# Mutating a minibinder against a bacterial GCN5 N-acetyltransferase

The target is a bacterial GCN5 N-acetyltransferase.

Target sequence: MPSPFPASSQHLLYFPVEESDFDELLSVYNSNPDYMEYAYGKREVTVQTVESDHAENLAMEDSYSILLRSRSTRDLVGIAQFILRNPRDGNPWLGLIMLHKDHQGKGYAQHFLDTLIAWYKENGYTSLHLGVLDKNRGVVPFYEKCGFRVYEERMTEKLGLVICMAYDIK

Starting binder sequence: MLLLLGRFKAQYAPLYDDDPDGEGELAYRALIQAAQDYVEARARGDRRLSAYLSNMRQDRRHFEALLREARERRERRR

Computed backbone of the complex, before any changes:
Amino acid sequence: MPSPFPASSQHLLYFPVEESDFDELLSVYNSNPDYMEYAYGKREVTVQTVESDHAENLAMEDSYSILLRSRSTRDLVGIAQFILRNPRDGNPWLGLIMLHKDHQGKGYAQHFLDTLIAWYKENGYTSLHLGVLDKNRGVVPFYEKCGFRVYEERMTEKLGLVICMAYDIK
Amino acid sequence: MLLLLGRFKAQYAPLYDDDPDGEGELAYRALIQAAQDYVEARARGDRRLSAYLSNMRQDRRHFEALLREARERRERRR
């Protein structure tokens, strides 16, 4: 069994998502209207979307859904969802990271990714995978700067073309 | 910086190239429904929460077994 995901890192506090968090998380979702359109087909979503994402992640074994809060202000920075073993390929995957628009561009995503990768490494994993929606391909350079590389593009039934990226954990 | 992510649910759904009767897709949809039922039951404080959790876990086992069988069939056809 892996070690628990940490309760904090230098800049963030981490909390397991609970149902009482869904209303606060809705603000994070709707602060990103372009992504809401790409992923869900509409620029504004309801709390049902937050619940559905939570449930789909929970359906997978060894899944994690965590709030990211600023260490200094306790503001809700965002949400991350990740799993130890994707049933399709057996690899660990980051399924979602989404920051509130007001907390973007401040290094939080890189900081979280560094923490997540260190945690996977400590637990014996040699890779971390993620997918980028083709309509959102503008974020690919960010992930490349973080050390991820594209290895596959895959057509999916619900989300269309997905750009698959991987980080090699030494 | 904009940050965003693919969702692993769509690209993780059944192994299409070896799901001839659609059993994998049906099992995946049942699993997602069972997970949704569990989340809703938990949110309303349903006293039968352990039964919902058990149902979701059974559906997960079934879905993962179908994925494993599909992978094994693909490997045999090489």

Every structure and outcome here is a computed prediction, untested in the lab.

## Trial 1: Q36A

With Q36A, predicted binding is preserved. In the binder's third helix, Q36 lies against the target's E51 and hydrogen-bonds to it, whereas alanine only grazes target E51 and A55. Binder R7 also loses its hydrogen bond to target Y40. Neither bond seems to contribute much, and the starting design stays.

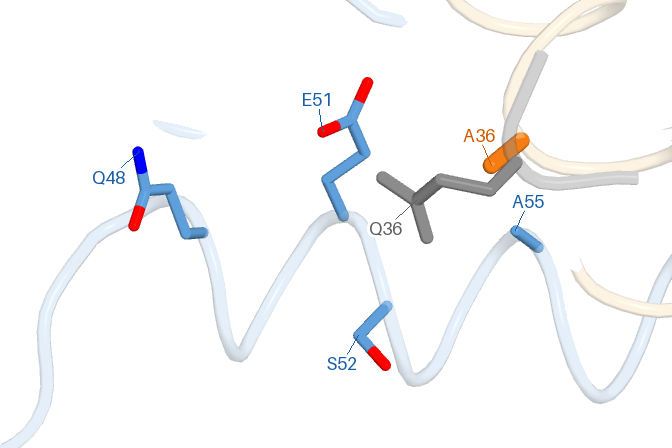
Q36A near target E51 and A55, with the old side chain gray, the new one orange and target residues blue. Throughout, dashed lines are the polar contacts of just the one model drawn; only those that persist from model to model count as bonds in the text.

## Trial 2: Y12F

Y12F is expected to leave the complex about as stable. Y12, in the binder's first helix, brushes target N86 and R88, while phenylalanine settles against target M60, I83 and P87. Those nonpolar neighbors suit a ring without a hydroxyl, but bring no clear gain, so tyrosine stays.

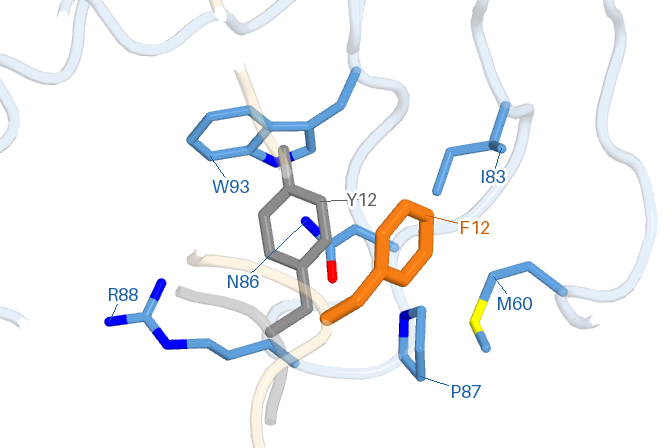
Y12F among target M60, I83, N86, P87 and R88.

## Trial 3: L3A

The L3A variant's predicted hold on the target weakens. L3, in the binder's opening loop, lightly contacts target I97, V139 and Y143. Alanine instead meets target Q104 and makes a backbone hydrogen bond to it, while binder R7 loses its bond to target Y40. Leucine may help position the loop, and it is retained.

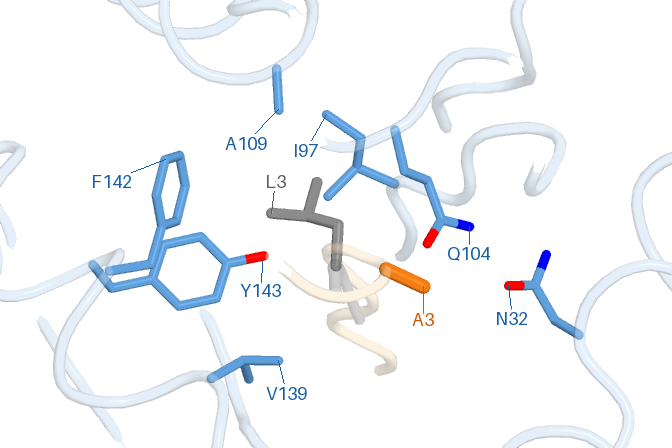
L3A with target I97, Q104, V139 and Y143.

## Trial 4: R60L

Next is R60L, modelled as a far looser binder than the best design so far. From the binder's fourth helix, R60 hydrogen-bonds to the backbone of target L58 and A59 and rests against M60 and E61. The variant cannot be reliably placed on the target, plausibly because a leucine side chain cannot donate those bonds. Arginine stays.

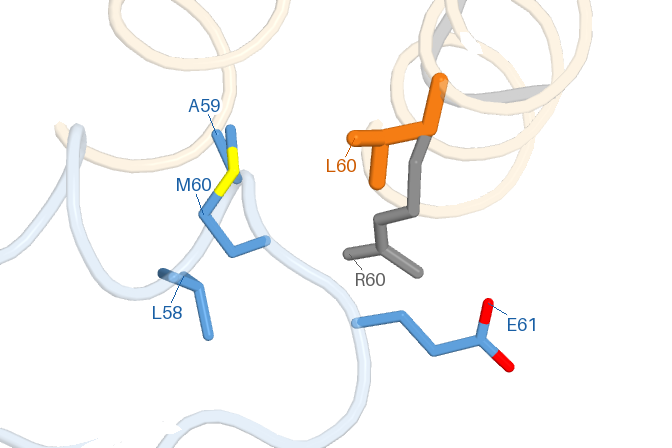
R60L laid onto the earlier design's pose, beside target L58, A59, M60 and E61.

## Trial 5: L31I

If L31I is introduced, predicted binding falls sharply. L31, in the binder's third helix, sits against target A59, and with isoleucine no convincing complex emerges. Isoleucine is the same size but branches closer to the backbone, so shape may matter more here than greasiness alone. The mutation is dropped.

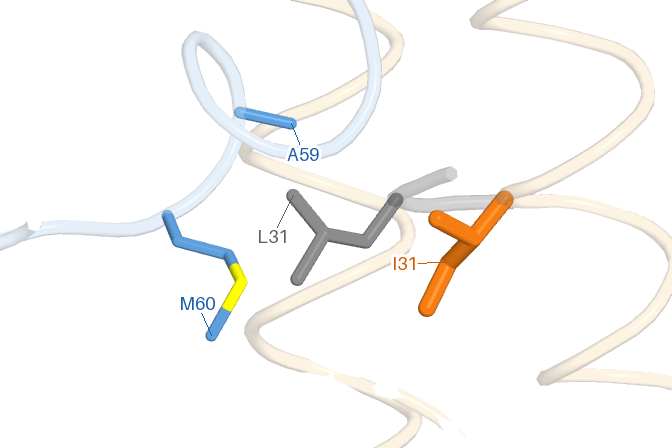
L31I beside target A59 and M60.

## Trial 6: E64D

For this binder, E64D is predicted to hinder binding. E64, in the binder's fourth helix, forms a salt bridge with target R85 while sitting near the target's negatively charged E61. Aspartate keeps that unfavorable neighbor but loses the bridge, probably because it is one carbon shorter. Glutamate stays.

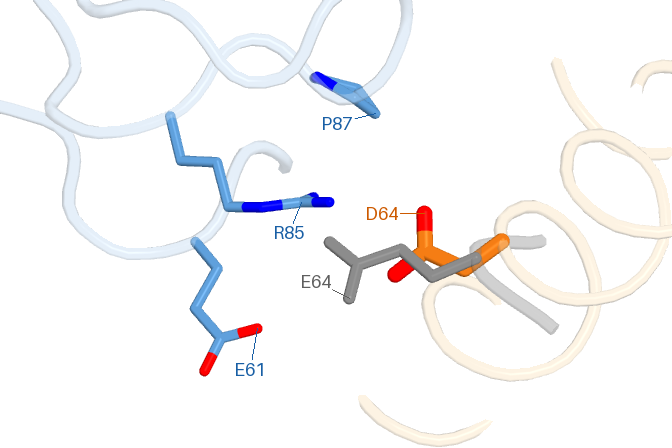
E64D with target E61, R85 and P87.

## Trial 7: M1Y

Computed binding holds steady under M1Y. At the tip of the binder's opening loop, M1 leans on target F142, while tyrosine makes only glancing contact with target A109 and V139. The methionine contact appears dispensable, but the swap offers no advantage and is not kept.

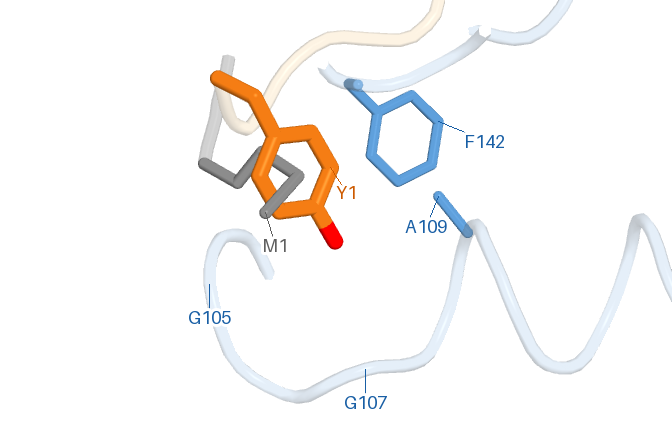
M1Y near target A109 and F142.

## Trial 8: Y28E

Y28E is expected to weaken the complex greatly. Y28, in the binder's third helix, only skims target M60, yet the variant has no dependable bound arrangement. So light a contact does not explain the loss, though the ring might support the binder's own fold. Tyrosine is retained.

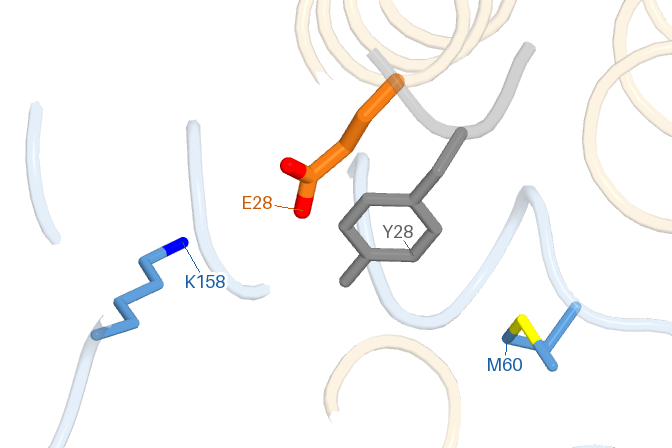
Y28E with target M60 and K158.

## Trial 9: M56P

The M56P variant's modelled engagement with the target fades badly. M56, in the binder's fourth helix, has marginal contact with target L58 and A59, and the variant's position on the target is uncertain. Proline lacks the backbone hydrogen that a helix relies on, so it probably distorts the helix carrying binder R60. Methionine stays.

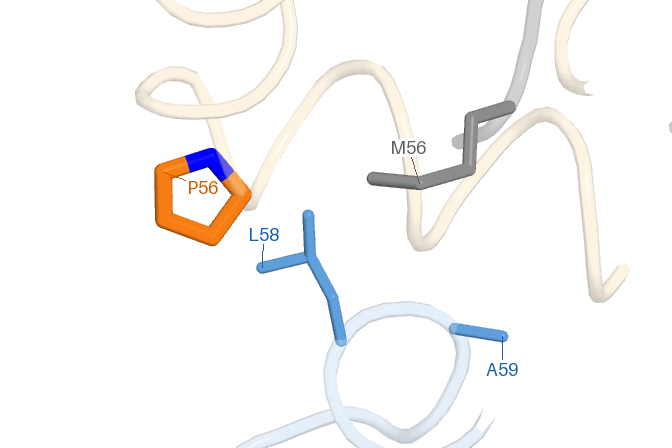
M56P laid onto the earlier design's pose, near target L58 and A59.

## Trial 10: Q36L

Next is Q36L, predicted to bind more tightly than the best design so far. Leucine gives up glutamine's hydrogen bond to target E51 but fits against both E51 and A55, and binder E40 also comes to rest on target E51. Since alanine made no difference at this third-helix position, the gain probably comes from added nonpolar contact. Q36L is carried forward.

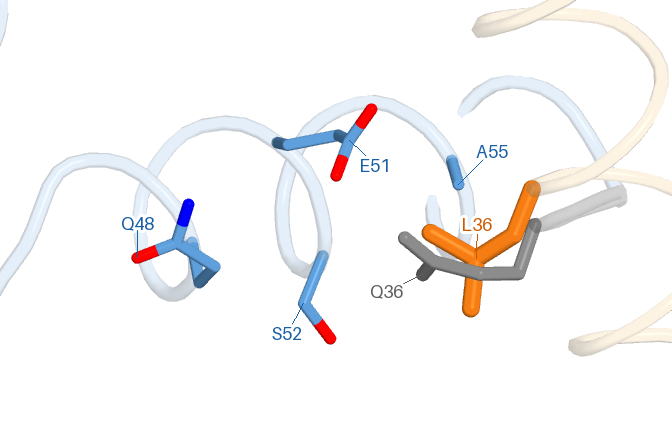
Q36L with target Q48, E51, S52 and A55.

## Trial 11: E40R

If E40R is added, predicted binding improves. In the binder's third helix, E40 holds a negative charge against the target's similarly charged E51. Arginine keeps the contact and forms a salt bridge, apparently turning repulsion into attraction. The best design so far now carries Q36L/E40R.

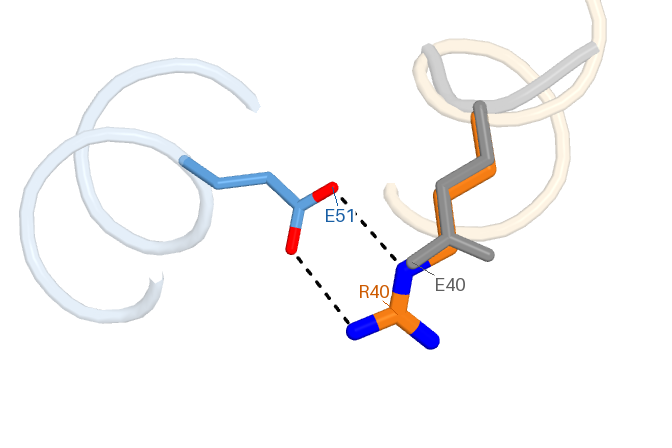
E40R beside target E51.

## Trial 12: A13Q

In this design, A13Q is predicted to hinder binding severely. A13 sits in the loop after the binder's first helix, just within reach of target R88. With glutamine, no trustworthy binding mode appears. That faint contact does not account for the drop, although the turn may lack room for a longer side chain. Alanine stays.

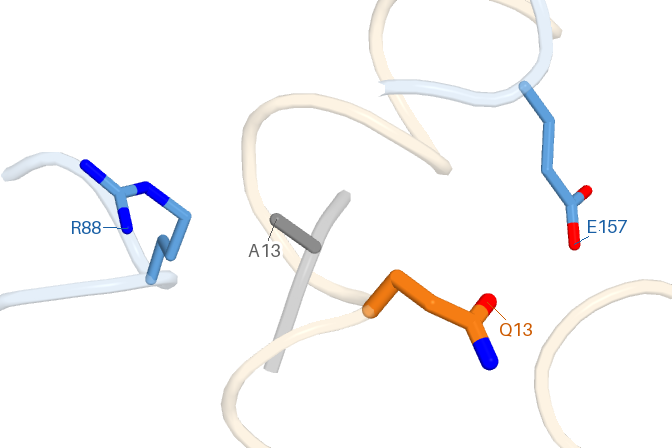
A13Q laid onto the earlier design's pose, with target R88 and E157.

## Trial 13: Q11M

Modelled binding is essentially unchanged under Q11M. Q11, in the binder's first helix, brushes target N86 and R88, while methionine lies against target N86 and W93. A flexible nonpolar chain is a reasonable partner for tryptophan, but no net benefit shows, so glutamine remains.

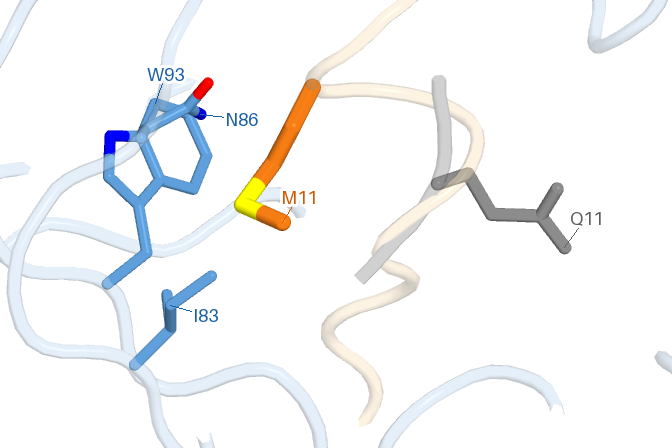
Q11M near target I83, N86 and W93, with the old binder laid onto the new pose.

## Trial 14: L67A

L67A is expected to strengthen the complex. Both side chains contact target P87 from the binder's fourth helix, and the new contacts appear elsewhere. Binder A10 meets target L159, while binder Q11 gains a backbone hydrogen bond to target N86 and rests against W93. The smaller residue may let the first helix settle closer. The best design so far becomes Q36L/E40R/L67A.

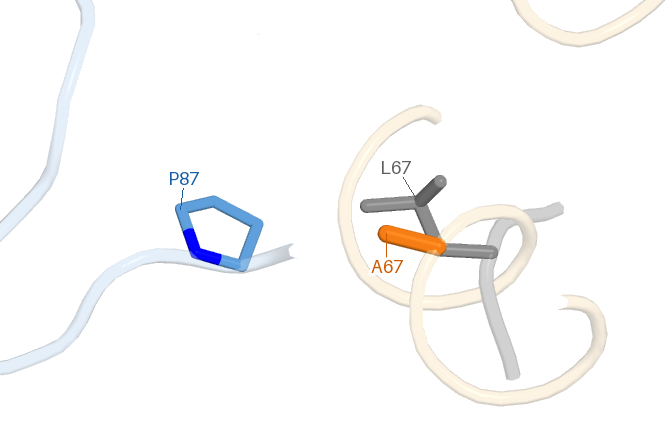
L67A beside target P87.

## Trial 15: R60K

The R60K variant's predicted grip on the target loosens. Arginine hydrogen-bonds to the backbone of target L58 and A59. Lysine keeps the A59 bond and adds a salt bridge with target E61, which is no longer close to binder E64, but it loses the L58 bond. Together with R60L, this suggests that arginine's branched, hydrogen-donating tip matters beyond its charge. Arginine stays.

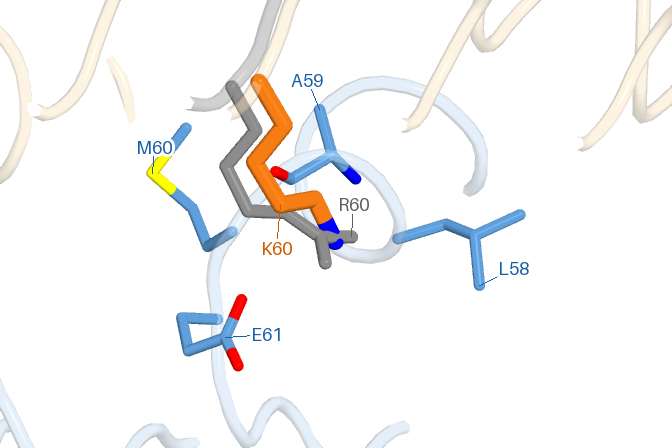
R60K with target L58, A59, M60 and E61.

## Trial 16: L5A

Next is L5A, computed to bind about as tightly as the best design so far. In the binder's opening loop, L5 nestles against target I97 and M98, whereas alanine makes a backbone hydrogen bond to target Y143. Backbone bonds from binder F8 to target G95 and binder Q11 to target N86 disappear. Among like charges, binder R71 approaches target R85 as binder E64 parts from target E61. These shifts may offset one another, and leucine is kept.

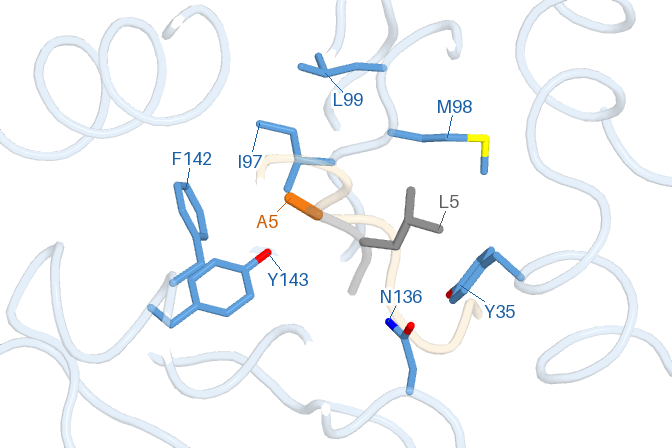
L5A among target Y35, I97, M98 and Y143.

## Trial 17: L2P

If L2P is introduced, predicted binding hardly changes. Neither residue makes lasting contact with the target from this spot in the binder's opening loop. Binder R7 loses its hydrogen bond to target Y40 and its salt bridge with D53, and binder F8 loses its backbone bond to target G95, all at no evident cost. A loop end probably accommodates proline more easily than a helix does. The mutation is not kept.

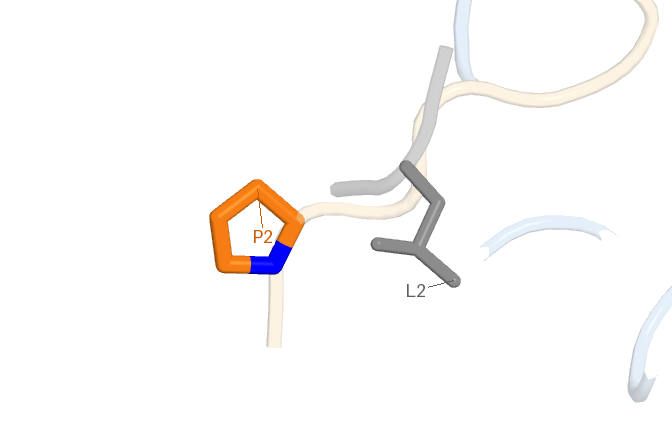
L2P with the old binder laid onto the new pose and no target residue close enough to draw.

## What this target wants from a binder

The best design overall is Q36L/E40R/L67A. It is predicted to bind far better than the start, and its interface is modelled with confidence.

Final binder sequence: MLLLLGRFKAQYAPLYDDDPDGEGELAYRALIQAALDYVRARARGDRRLSAYLSNMRQDRRHFEALAREARERRERRR

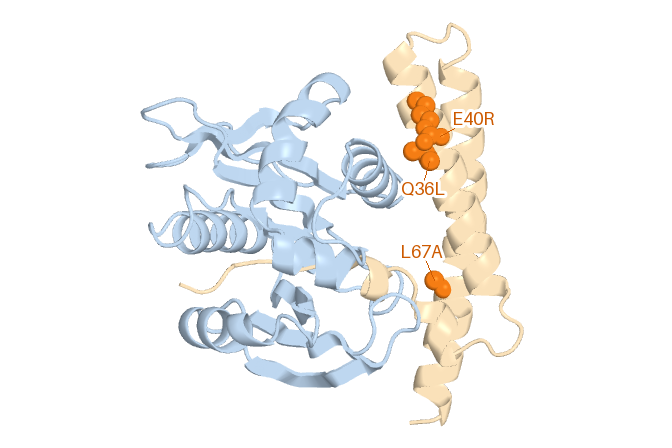
The final complex, with the target pale blue, the binder pale orange and the Q36L/E40R/L67A side chains as orange spheres.

The predictions favor a largely nonpolar face on the binder's third helix, with L31, A35, L36, Y38 and V39 lying along the target helix from E51 to A59. Leucine is preferred at binder positions 31 and 36. Nearby acids suit positive partners: binder R40 pairs with target E51, and binder R42, which was never varied, with target E19.

On the binder's fourth helix, they favor arginine at 60 to bond with the target backbone, glutamate at 64 to reach target R85, and a small alanine at 67 against target P87. The binder's opening loop and first helix also contact the target and tolerate the mutations tried at 1, 2, 5, 11 and 12, though position 3 prefers leucine to alanine.

The predictions argue against an acid facing target E51, shorter side chains at binder positions 60 and 64, and proline within the fourth helix. They also favor keeping binder A13, Y28 and M56, since a residue with little target contact is not necessarily free to change.